# A nanobody against a PIN domain-containing protein, swap by swap

The starting design was a 118-residue nanobody that set all three of its CDR loops against a helix and neighbouring strands of a PIN domain-containing protein.

Target: MSGALVLDSEGLAKAVQRDREVHEWLVAAREADLPVVTSAAVLVEVMHPRINDAALRWTLSRLRVEPVTQALAQSAAALLRAAGLHGHKYAIDAMLCATALQQPGRVTVLTPDVEDVGLLTAGHTRVVAAKV

Starting nanobody: QWQLVESGGGLVQAGGSLRLSCTASGFDLEVYNTGWYRQTAGNEREWVAFISPFGKTKYADSVKGRFTISRDNAKNTVYLQMNSLKPEDTAVYYCATQRFSSPEIDSWGQGTPVTVSS

Numbering runs sequentially along each chain, not by an antibody scheme, and residues belong to the binder unless marked as the target's. V31, P53, F54 and F100 gathered around W25 on the target's helix. Around this hydrophobic centre, E30, K56 and R99 formed salt bridges with target R106, E31 and E21, respectively.

Nothing was measured in a lab: the structures were predicted, and a computed score decided each outcome. Each round altered the best design so far, called the parent.

## CDR3 and the surrounding salt bridges

Round 1 tried F100G, removing a ring that lay against target E24 and W25. Computed binding went down sharply, and the parent stayed. The variant could not be placed reliably on the target. Glycine probably left the tryptophan uncovered and loosened the loop.

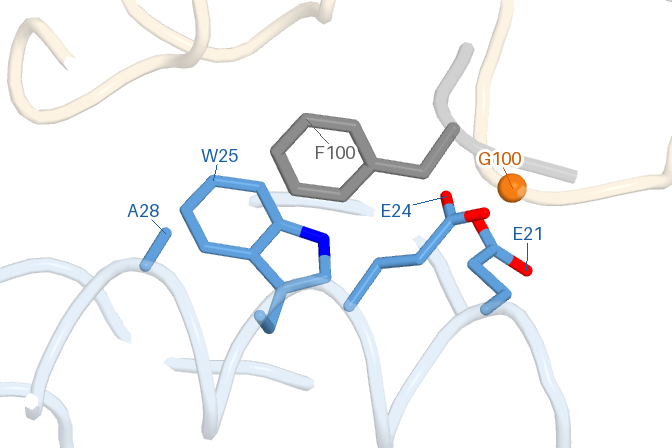
F100G near target E24 and W25, with the old side chain in gray, the new residue in orange and the target in blue. Throughout, dashed lines are the polar contacts of just the one model drawn; only those that persist from model to model count as bonds in the text.

Round 2 combined E30D, K56E and R99Y, altering the partners of target R106, E31 and E21. E30 also touched target V128, and R99 hydrogen-bonded to the backbone of target K131. The variant was far inferior by the score and was dropped. No dependable pose emerged. Setting a glutamate opposite target E31 plausibly caused repulsion, but the blame could not be divided.

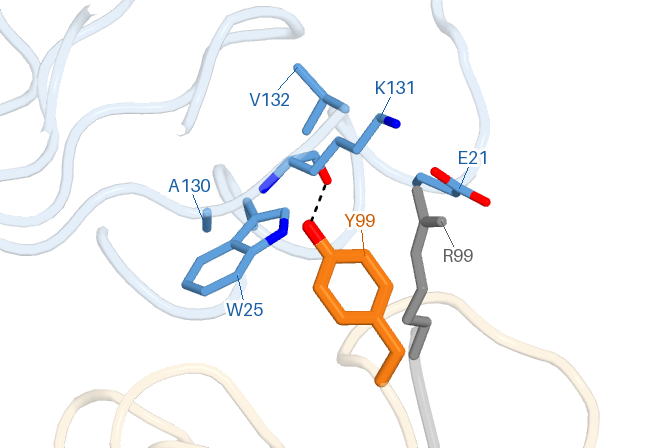
R99Y with target E21, W25 and K131.

In round 3, S101Y replaced a serine resting on target E21. A much weaker binder was expected, so serine remained. The modelled placement became uncertain, perhaps because a bulky ring had no room so close to the target helix.

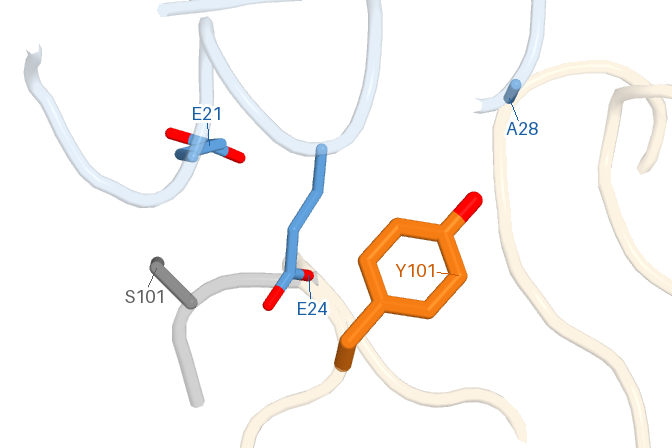
S101Y, overlaid on the parent's pose, beside target E21, E24 and A28.

Round 4 made F100L, again replacing the ring against target E24 and W25. Computed binding went up greatly, and this design became the parent. Leucine touched the same two residues. Together with round 1, this suggested that the site needed a hydrophobic side chain, and that a compact, branched one fitted better than a flat ring.

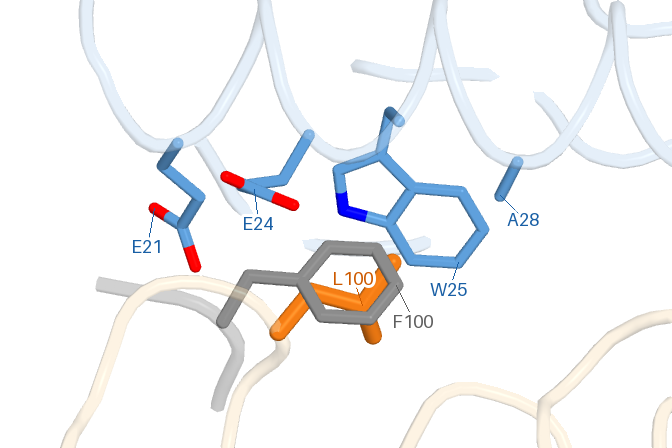
F100L beside target E24 and W25.

## CDR2 and the hydrophobic patch

Round 5 introduced F54P where phenylalanine had nestled among target W25, A28, A29, A32 and L34. By the score it was far inferior, and it was discarded. No trustworthy complex was predicted. Proline probably covered too little of the patch and may have distorted the loop.

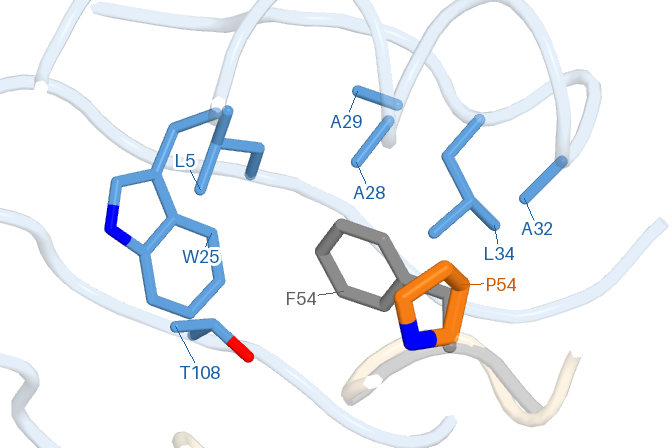
F54P, overlaid on the parent's pose, among target W25, A28, A29, A32 and L34.

F54V, in round 6, exchanged the same ring for valine. Computed binding fell steeply, leaving the parent in place. The nanobody had no well-defined position. Being nonpolar was apparently not enough: alanines offer little surface, so a partner may need considerable reach to meet them.

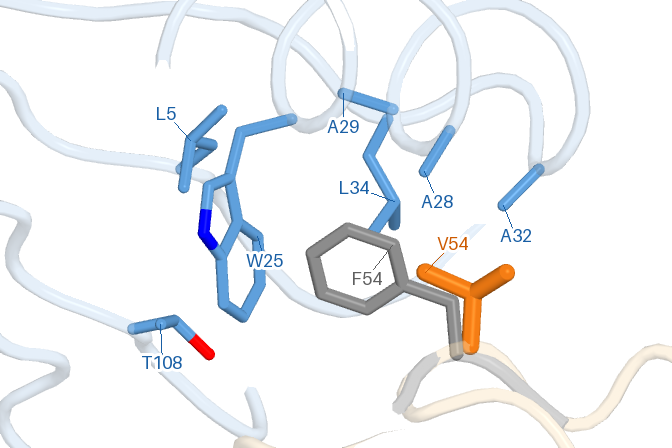
F54V on the parent's pose, with target W25, A32 and L34.

Round 7 put arginine in place of that ring on the patch, F54R. This was predicted to be a far weaker binder and was set aside. Its pose was unresolved. Arginine has length, but burying its charge among nonpolar residues was likely costly.

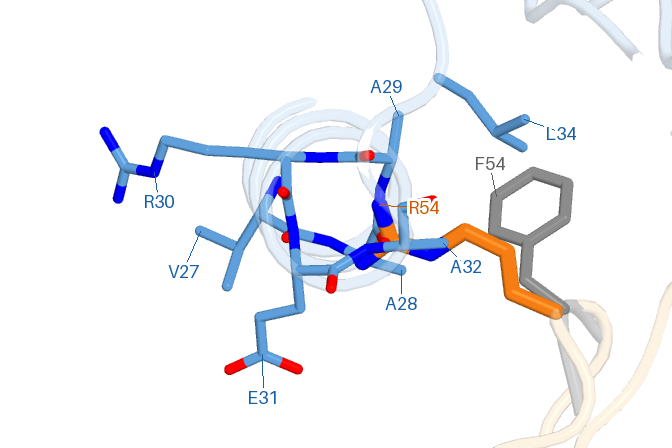
F54R on the parent's pose, near target A28, E31, A32 and L34.

Round 8 tested F54S at the same contact. Computed binding went far down, and F54 stayed. Again no convincing pose appeared. Small and polar, serine presumably supplied neither the reach nor the hydrophobic surface of phenylalanine.

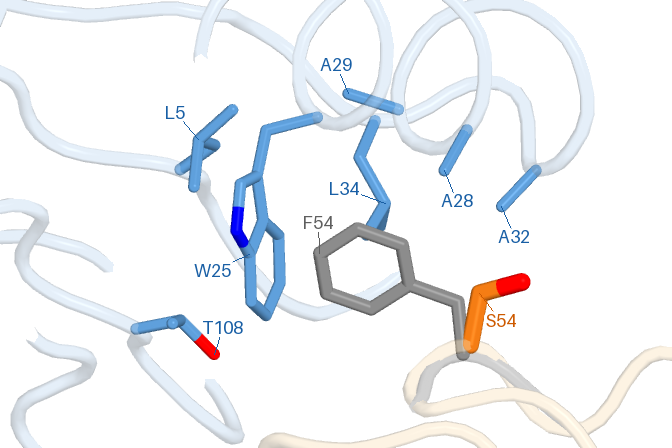
F54S on the parent's pose, facing target W25, A29 and L34.

## CDR1 at the target's strand

Round 9 made D28P, changing an aspartate that leaned on target V128. The result was superior by the score and became the parent. Proline kept that contact. A likely explanation was that a carboxylate, which prefers water, had been a poor neighbour for valine.

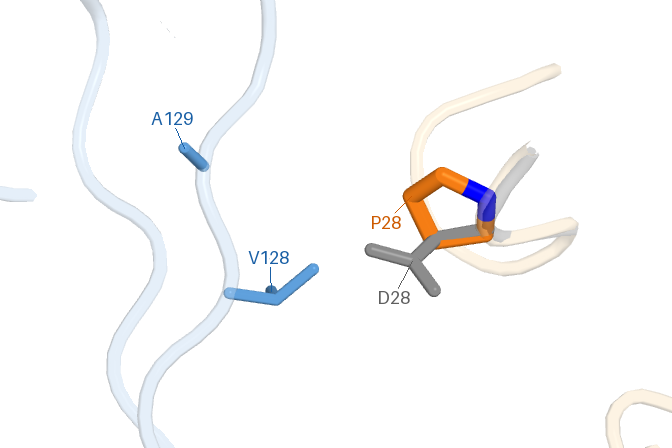
D28P next to target V128 and A129.

Round 10 brought together P28S, L29F and D106L. P28 touched target V128, while the other two had no consistent contact. Computed binding dropped heavily, and none was kept. S28 only grazed the valine, and F29 and L106 gained no lasting partners. Farther away, F54 lost its contact with target T108, and R99 its hydrogen bond to target K131. The swaps may jointly have shifted how the loops sat.

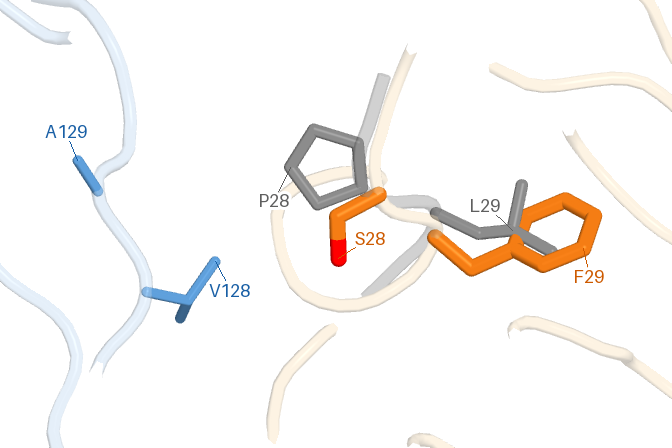
P28S and L29F by target V128 and A129.

## The loops along the target's helix

Round 11 combined V31A, F54M and L100G. All three old residues touched target W25; V31 also met target V128 and A130, F54 the hydrophobic patch, and L100 target E24. The expected result was a much weaker binder, so the parent held. No reliable pose remained. Stripping cover from three sides of the tryptophan was the probable cause, though no swap was isolated.

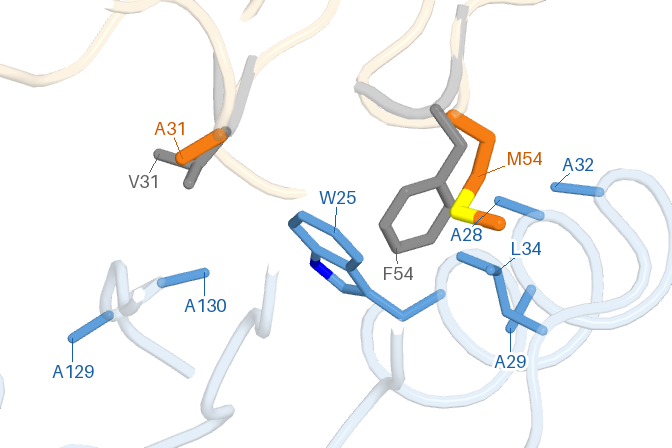
F54M and V31A on the parent's pose, with target W25, L34 and A130.

Round 12 made S52Y, Q98R and S101G. Only S101 had regularly touched the target, at its R20 and E21. Computed binding went up, and all three were carried forward. The backbone of G101 hydrogen-bonded to target E24, while Y52 and R98 made no persistent contact. Glycine may have let the loop approach the helix, but its companions could have helped indirectly.

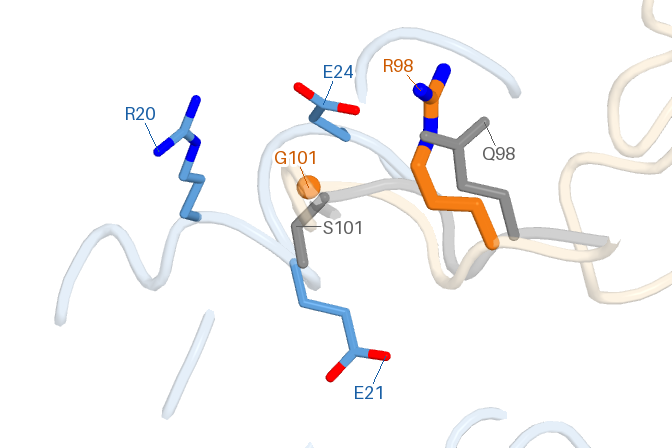
S101G and Q98R near target R20, E21 and E24.

Round 13 joined two reversions, R98Q and L100F, with R99G. R98 had no regular partner, R99 held target E21 and K131, and L100 lay on target E24 and W25. The variant proved inferior by the score and was not retained. G99 lost both polar links, while F100 kept leucine's contacts and added target A28. Losing the salt bridge probably hurt, and round 4 suggested that restoring the ring did too.

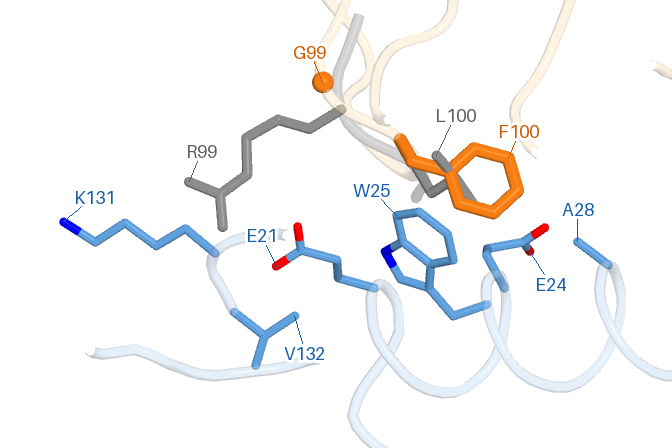
L100F and R99G with target E21, E24, W25 and K131.

## The charged rim

Round 14 tried P28W, E30D and K56R. P28 and E30 touched target V128, and E30 and K56 paired with target R106 and E31. Computed binding went down markedly, and the parent stood. Both salt bridges survived and W28 met the valine, but D30 no longer did. The shorter acid or the added bulk may have mattered; the contacts did not fully explain so large a fall.

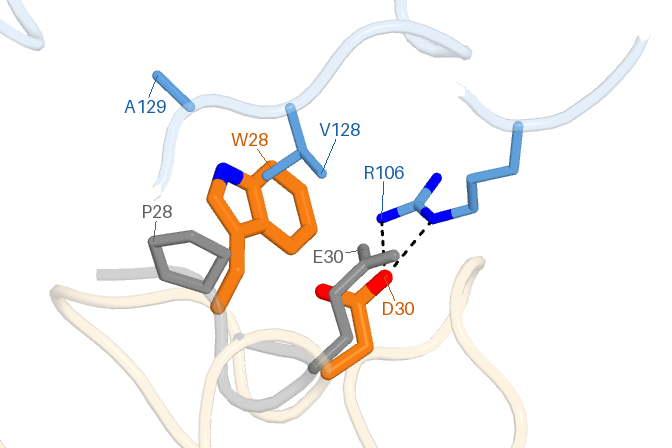
E30D and P28W beside target R106 and V128.

In round 15, P28R alone replaced the proline against target V128. Computed binding was essentially unchanged, and proline was kept. Arginine touched the valine too, although its charge lay near the positive target R106. This tolerance suggested that round 9 owed more to removing aspartate than to proline's rigidity.

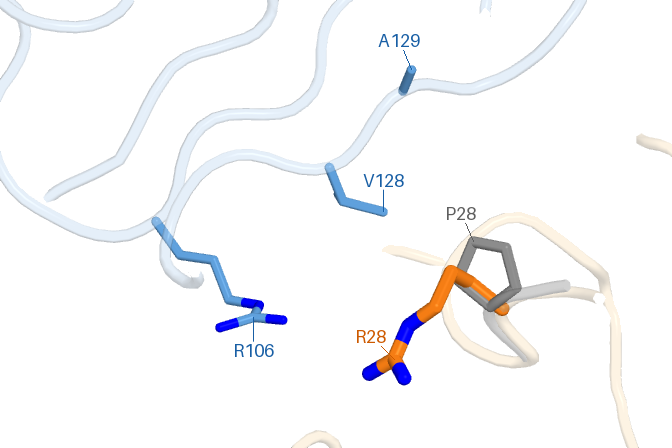
P28R with target R106, V128 and A129.

Round 16 combined E30I, L100F and G101E. E30 had engaged target R106 and V128, L100 target E24 and W25, and G101 target E24. A far weaker binder was predicted, and the swaps were rejected. The pose could not be trusted. Isoleucine could form no salt bridge, phenylalanine had already trailed leucine, and glutamate may have been repelled by target E21 and E24, so any could have contributed.

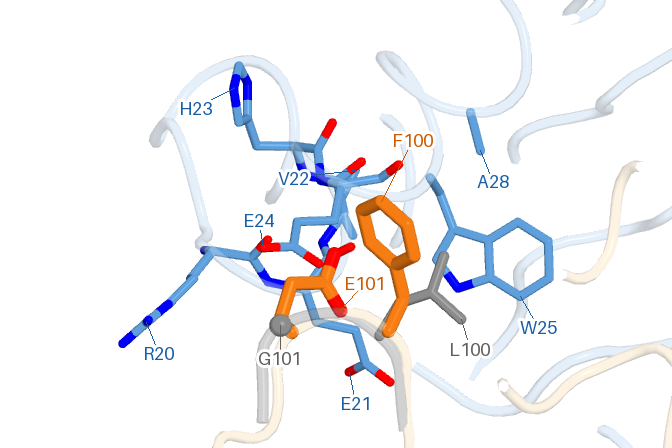
L100F and G101E on the parent's pose, along target E21, E24 and W25.

## What the target wants from a binder

The best design came from round 12 and carried D28P, S52Y, Q98R, F100L and S101G. It was far superior to the start by the score, with a confidently predicted interface.

Final nanobody: QWQLVESGGGLVQAGGSLRLSCTASGFPLEVYNTGWYRQTAGNEREWVAFIYPFGKTKYADSVKGRFTISRDNAKNTVYLQMNSLKPEDTAVYYCATRRLGSPEIDSWGQGTPVTVSS

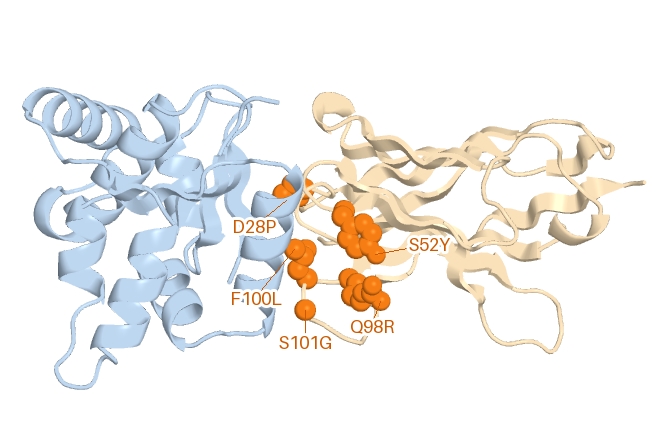
The whole final complex, with the target pale blue, the binder pale orange and side chains that differ from the start as orange spheres.

The predictions favored a hydrophobic collar around target W25, made of V31, P53, phenylalanine at 54 and leucine at 100. Leucine gave the clearest single gain, and no tested substitute for F54 came close. Position 28 did better against target V128 with proline or arginine than with aspartate, and position 101 appeared to need a small residue.

At the rim, the predictions favored keeping E30, K56 and R99 opposite target R106, E31 and E21, although these were only ever changed in groups. They argued against small or charged residues at 54, glycine at 100 and bulk at 101, and against assuming that a design is safe because its salt bridges survive.